A phenylalanine on one of the target's helices sat amid the binding site, with a second phenylalanine nearby and glutamates to either side. The target was a RelE/ParE family toxin from a type II toxin-antitoxin system of Micrococcales, and its partner was a 72-residue minibinder.

Target sequence: MTSEHAEHPEAGAELFAAAERLEEAQPGLGHALFAAVREAISAIERYPDAWPPLTGWEREPVVRAKGTTRFPFRVIYVVNEGVPVILAYAHERQRPGYWRRRYDGILGR

Starting binder: MSDEEIIELLEKYPGLRREAKSILDNAKRLFKESLKKGRKPESVLKLIETFLIEVFGVPEEVVKAIIERLKE

Modelled complex:
């Protein structure tokens, strides 16, 4: 039907903060980050199972990542009840798995 | 337009229904937090507009309603 996704509140907040920092560095870059994220989200919504599982994360449901163009971010997500749920917009320099509590929270654990 | 009316508008879009209240609440929080950092309101509102459109796919007419609500 309509494409959709959900996201953890901390994910949206961190993305917006990253966009704010980019705007400070150069006006327009934060807006461009959102556009790049939109492309990644659209790809995830269209083909939720097509993107690589995270290496070393061996729990079900599988956590997957889709990289953005232009910016060093990956959209970290899980498919829950048929809907992609974004756990993080992870900058490549972030500590691996920093979003782990978000995963546990979605599963009710 | 009131918060309730905006939420009802968002809920009319199947892809946004589950997240409708969260979208509005997050927009309010982001605006408030950015102003606390000393950001210019005009610039923050424009960035929130793009955020709502690109990340959540909020229709532009509803985005405009949200932006006006954030202004007061």
């Amino acid at each position: 039907m309509t494409s959709e996704h959900a996201e953890h509140p901390e994910a949206g907040a961190e993305l917006f903060a990253a966009a704010e920092r980019l705007e400070e560095a150069q006006p327009g870059l934060g807006h461009a980050l959102f556009a790049a994220v939109r492309e990644a989200i659209s790809a995830i919504e269209r083909y939720p199972d097509a993107w690589p599982p995270l290496t070393g994360w061996e729990r079900e449901p599988v956590v997957r990542a889709k990289g953005t163009t232009r910016f060093p971010f990956r959209v970290i997500y899980v498919v829950n009840e048929g809907v992609p749920v974004i756990l993080a917009y992870a900058h490549e320099r972030q500590r691996p798995g920093y979003w782990r509590r978000r995963y546990d929270g979605i599963l009710g654990r | 337009m009131s918060d309730e009316e905006i939420i009802e508008l968002l809920e009319k879009y199947p892809g946004l229904r589950r997240e409708a209240k969260s979208i509005l609440d997050n927009a309010k929080r982001l605006f408030k937090e950015s102003l606390k950092k000393g950001r210019k309101p005009e610039s923050v509102l424009k960035l929130i507009e793009t955020f709502l459109i690109e990340v959540f796919g909020v229709p532009e007419e509803v985005v405009k309603a949200i932006i006006e609500r954030l202004k007061e």

All structures and binding effects described here were predicted by computation, and none was measured in an experiment.

That first phenylalanine was F16, and binder residues L30, L47, I48 and F51 rested against it. Each variant was made from, and compared with, the best design so far, which we will call the template.

## Variant 1: R29K+R39E

R29K+R39E came out behind in the prediction. Binder R39, in a loop, had formed salt bridges with target E20 and E24. Glutamate gave these up and put a negative charge near E24, the likeliest cause of the loss. The accompanying mutation in helix 2 removed only glancing contact with target P9 and A13.

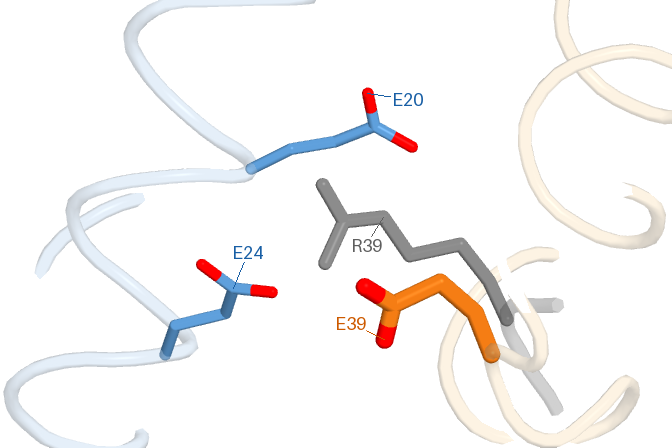
R39E beside target E20 and E24, with the old side chain in gray, the new one in orange and target residues in blue. Here and below, any dashes link polar atoms that lie close in one sampled model; the discussion ignores those that don't recur across predictions.

## Variant 2: R29H+L47Y

Predicted affinity was far lower with R29H+L47Y. Binder L47, on helix 3, had nestled among target F16, A19, E20, E23, H31 and F34. Tyrosine may have been too bulky for that space, but the variant could not be placed reliably on the target, and neither mutation was tested alone.

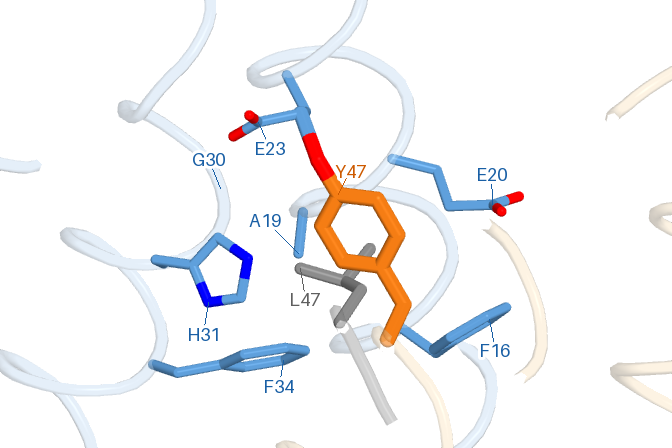
L47Y among target residues including F16, H31 and F34.

## Variant 3: L47S+F56H

L47S+F56H was expected to reduce affinity. The small, polar serine reached only target F16, and binder T50 lost its hydrogen bond to target H31. Further along helix 3, histidine added a hydrogen bond to target E7, apparently too little to repay the lost packing.

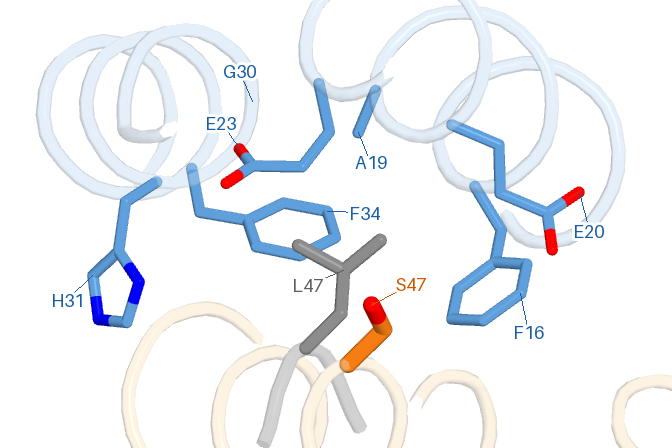
L47S with target F16, E20, H31, F34 and their neighbours.

## Variant 4: L47I

L47I alone fell far behind in the prediction. Isoleucine still met target F16, E20 and F34, but no longer A19, E23 or H31. It matches leucine in size and branches closer to the backbone, so this pocket seemed to select for shape as well as hydrophobicity.

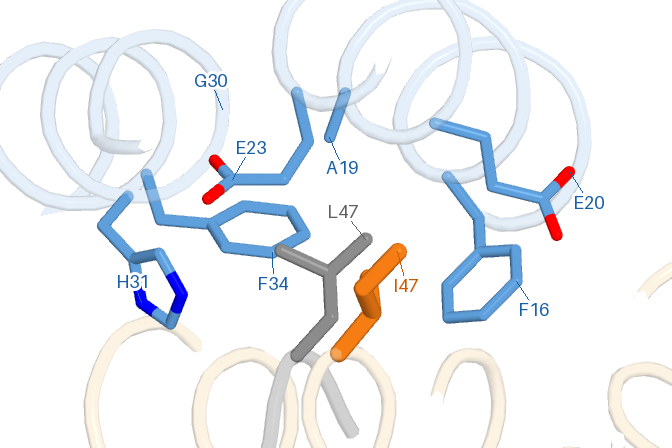
L47I with target residues including F16, A19, E23 and H31.

## Variant 5: E19Q+R39Y

With E19Q+R39Y, predicted affinity was higher. Glutamine, in a binder loop, stayed against target A6 and added a hydrogen bond to the backbone of E7. Tyrosine kept arginine's packing against target E20 and E24, exchanging the salt bridges for a hydrogen bond to E24. An amide can donate a hydrogen bond where a carboxylate cannot, which may have helped, though the credit could not be divided. Both mutations entered the template.

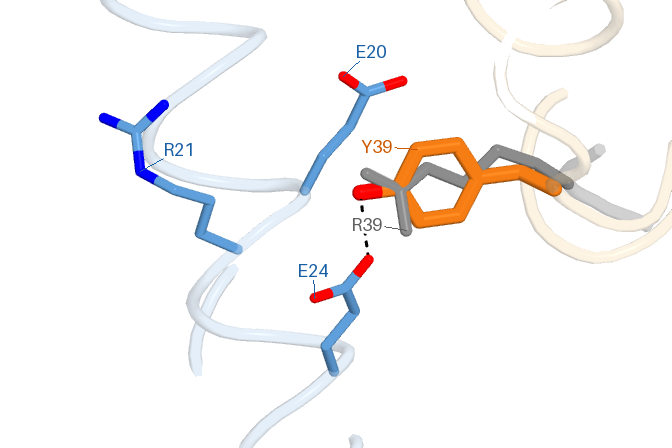
R39Y beside target E20, R21 and E24.

## Variant 6: Y39H+F56Y

Y39H+F56Y left predicted affinity about the same. Histidine held the hydrogen bond to target E24 but lost contact with E20. The new tyrosine hydrogen-bonded to target E7, and binder V55 gained packing against target L15 and F34. Gains and losses may have cancelled, and the template stayed as it was.

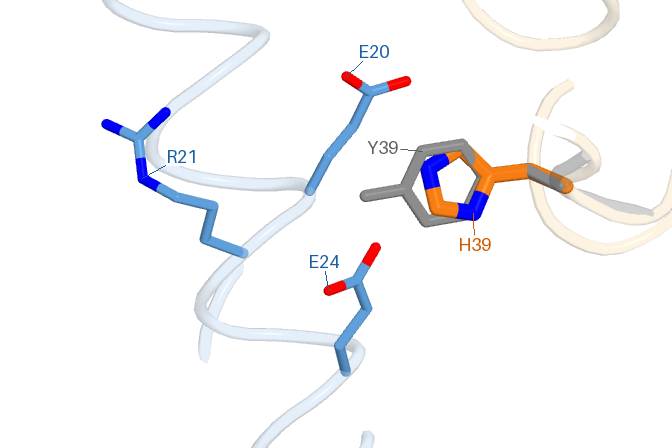
Y39H with target E20, R21 and E24.

## Variant 7: V55W

V55W, on helix 3, was expected to reduce affinity sharply. Valine had made a backbone hydrogen bond to target H5. Tryptophan instead bonded to target E7 and Y89 and pressed against L15, F34, V37, R38 and I41. Meanwhile, binder R18 lost its salt bridge to target E4, and binder Q19 let go of target A6 and E7. The large ring probably won its contacts by displacing the target's N-terminal loop.

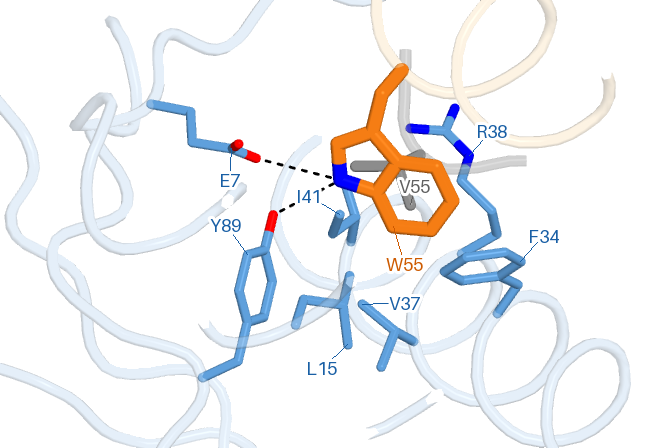
V55W among target E7, L15, F34, V37, R38, I41 and Y89.

## Variant 8: G15A

G15A finished level in the prediction and was not kept. Glycine and alanine at this binder loop position both just brushed target S3, E4 and H5, so the added methyl group seemed to have little to do.

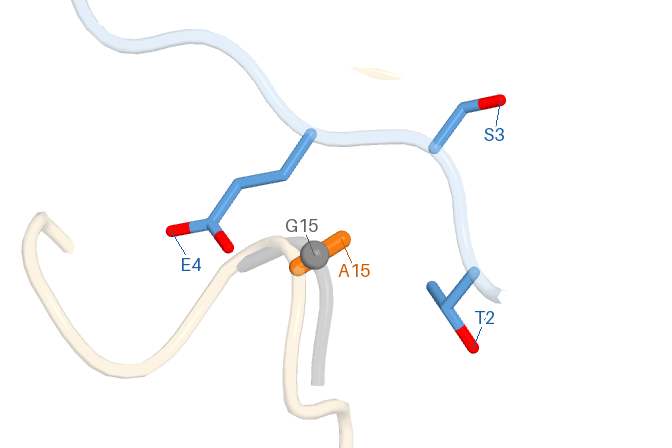
G15A near target T2, S3 and E4.

## Variant 9: P14L

Predicted affinity was lower for P14L. Either residue in this binder loop only grazed target E4, yet binder R18 and Q19 lost their hold on target E4, A6 and E7. Proline restricts the backbone, and may have kept those neighbours in position.

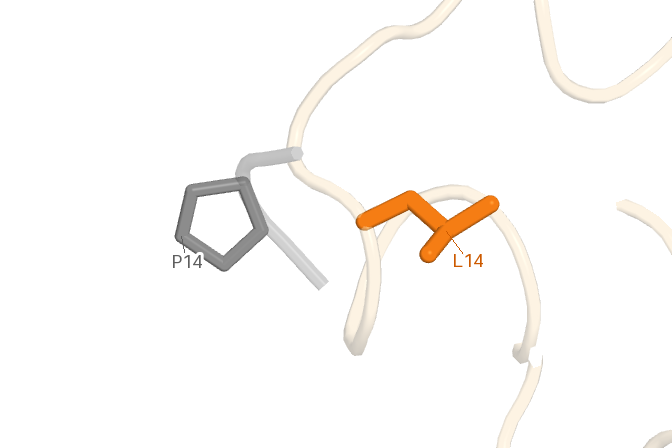
P14L, with the old binder laid onto the new pose and no target residue close enough to draw.

## Variant 10: F51Y

F51Y came out ahead in the prediction. This helix 3 phenylalanine had lain against target G12, F16 and F34. Tyrosine retained both aromatic partners, met L15 in place of G12, and hydrogen-bonded to target E7. The hydroxyl seemed to add a polar link while the ring went on packing. Y51 was carried forward.

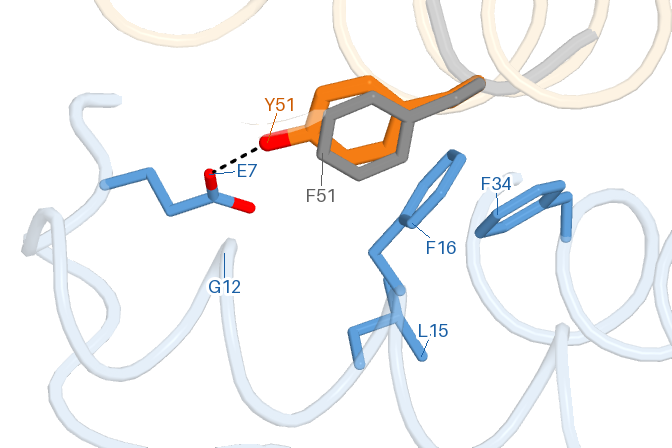
F51Y with target E7, G12, L15, F16 and F34.

## Variant 11: L47V+Y51E

For L47V+Y51E, predicted affinity was much lower. No trustworthy arrangement of the complex emerged, so the new contacts were unknown. Both original residues had covered target F16 and F34. Shortening one and putting a charge in place of the other, near target E7, plausibly dismantled the hydrophobic centre of the interface.

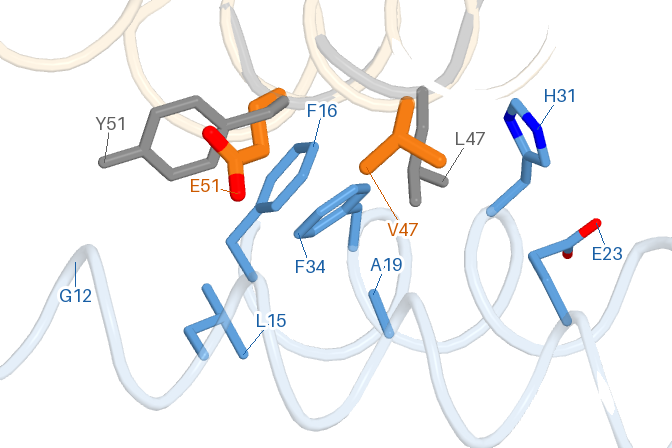
L47V+Y51E laid onto the earlier design's pose, with target residues including L15, F16, H31 and F34.

## Variant 12: V44A

V44A made essentially no difference to predicted affinity. Valine on binder helix 3 had leaned on target F16, which alanine hardly reached. That contact appeared dispensable, perhaps because other binder residues still surrounded the ring. The template kept valine.

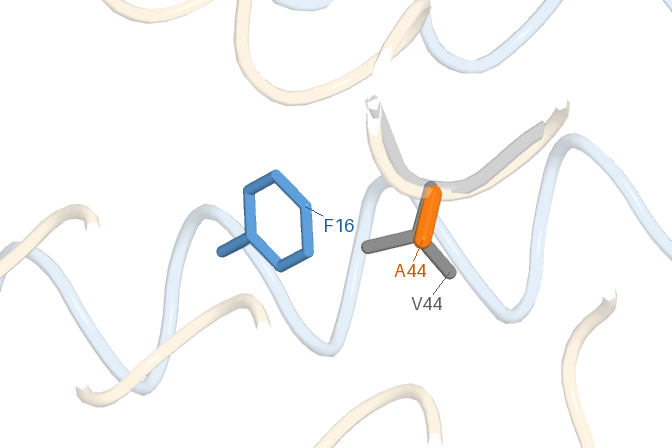
V44A beside target F16.

## Variant 13: R29V

The prediction put R29V on a par with the template, and it was not adopted. Arginine on helix 2 had only skimmed target P9, and valine made no lasting contact, suggesting a position with little at stake.

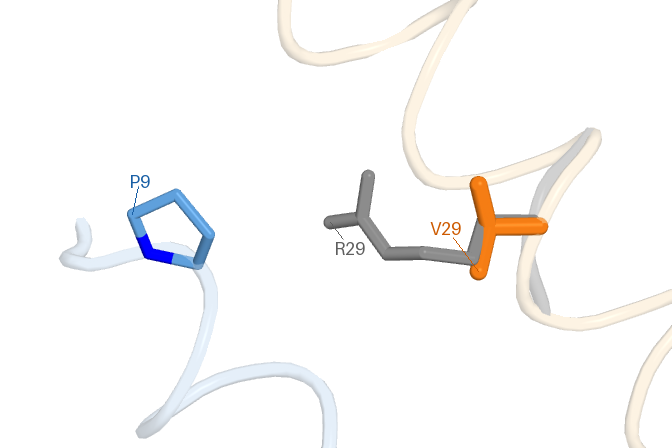
R29V near target P9.

## Variant 14: Q19F+V44E

Q19F+V44E came out behind in the prediction. Phenylalanine lay along target E4, H5 and A6, but sacrificed glutamine's hydrogen bonds to the backbone of H5 and E7. Glutamate exchanged valine's contact with target F16 for a place against the like-charged E20. Lost bonds, repulsion or both could have been responsible.

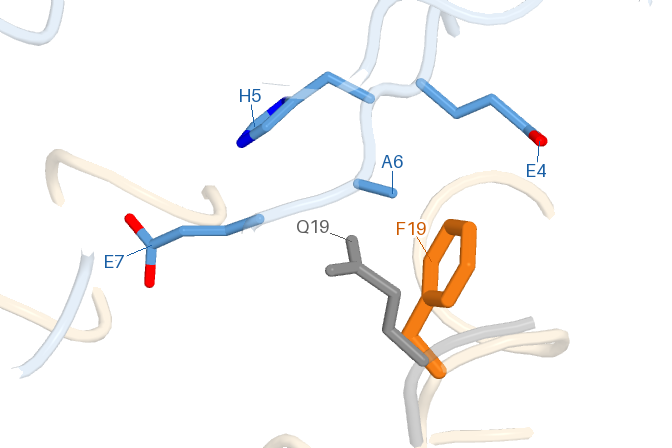
Q19F alongside target E4, H5, A6 and E7.

## Variant 15: Y39N

Predicted affinity held roughly steady with Y39N. Asparagine gave up tyrosine's packing and its bond to target E24, but hydrogen-bonded to E20. A polar link to either glutamate may have been enough here. Tyrosine remained in the template.

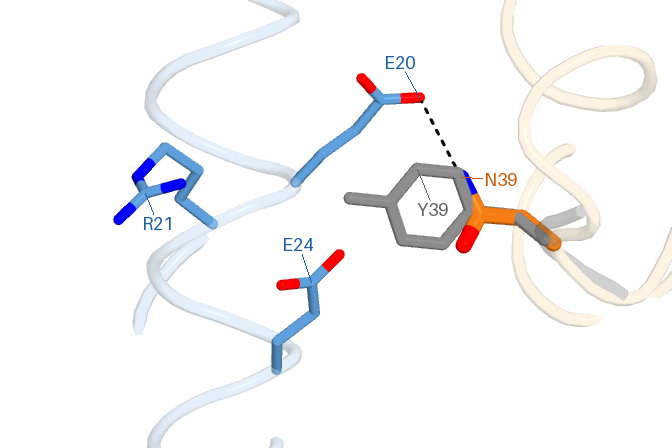
Y39N with target E20, R21 and E24.

## Variant 16: Y39M+L47Y

Y39M+L47Y was expected to reduce affinity greatly. The binder found no dependable placement, as had happened with the earlier variant carrying L47Y. The repetition pointed to crowding in the leucine's pocket, although methionine also removed the hydroxyl available to target E24.

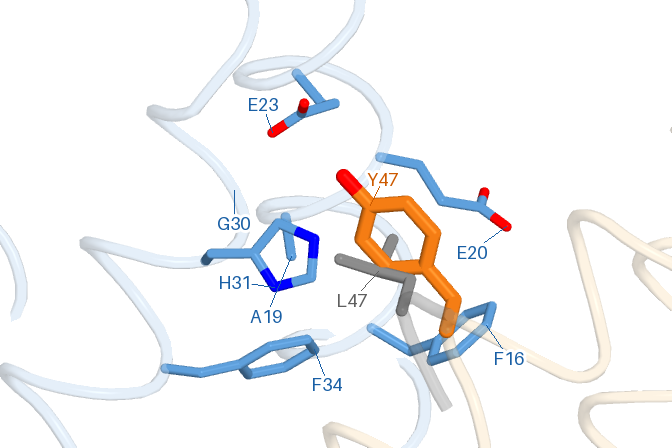
L47Y with target F16, A19, E23, F34 and nearby residues.

## Variant 17: N26Q

N26Q was expected to enhance affinity. Asparagine on helix 2 had scarcely reached target P9, whereas glutamine, longer by one methylene, hydrogen-bonded to its backbone. Binder Y51 also shifted its packing from target L15 to G12. The extra reach was the likely benefit, and the mutation joined the template.

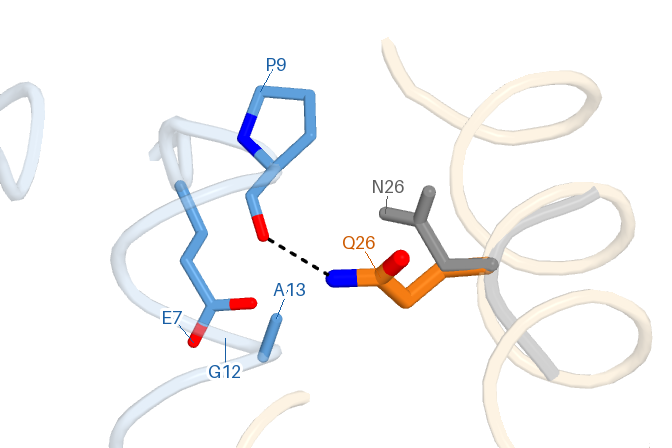
N26Q with target E7, P9, G12 and A13.

## What the predictions favored

The best design overall carried E19Q+N26Q+R39Y+F51Y, and its predicted affinity was far higher than that of the starting binder.

Final binder: MSDEEIIELLEKYPGLRRQAKSILDQAKRLFKESLKKGYKPESVLKLIETYLIEVFGVPEEVVKAIIERLKE

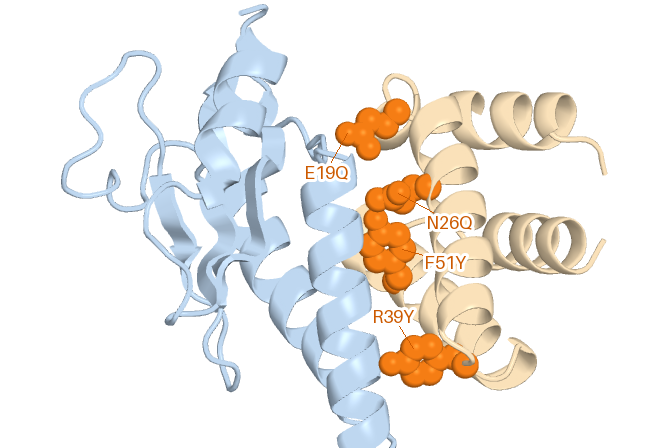
The whole final complex, with the target in pale blue, the binder in pale orange and the side chains that differ from the start as orange spheres.

The predictions favored a closely fitted hydrophobic centre over target F16 and F34. Leucine was preferred at binder position 47, where every variant with a replacement fell behind. At position 51, tyrosine combined aromatic packing with a hydrogen bond to target E7. Binder L30, I48, T50 and E54 completed this surface, though they were never varied.

Around that centre, the predictions favored hydrogen-bond donors. Glutamines at binder positions 19 and 26 reached the target backbone at E7 and P9, and binder R18 paired with target E4. Facing target E20 and E24, beside binder S34 and K37, position 39 accepted tyrosine or asparagine about equally. Positions 15, 29 and 44 tolerated alanine, valine and alanine respectively.

The changes to avoid, on these predictions, were reshaping L47, putting tryptophan at 55, and replacing P14 with leucine; the last two both cost contacts with the target's N-terminal loop. Variants that brought a glutamate to binder position 39, 44 or 51 also fell behind, each with a second mutation present, suggesting that new negative charge was best kept away from this target's glutamates.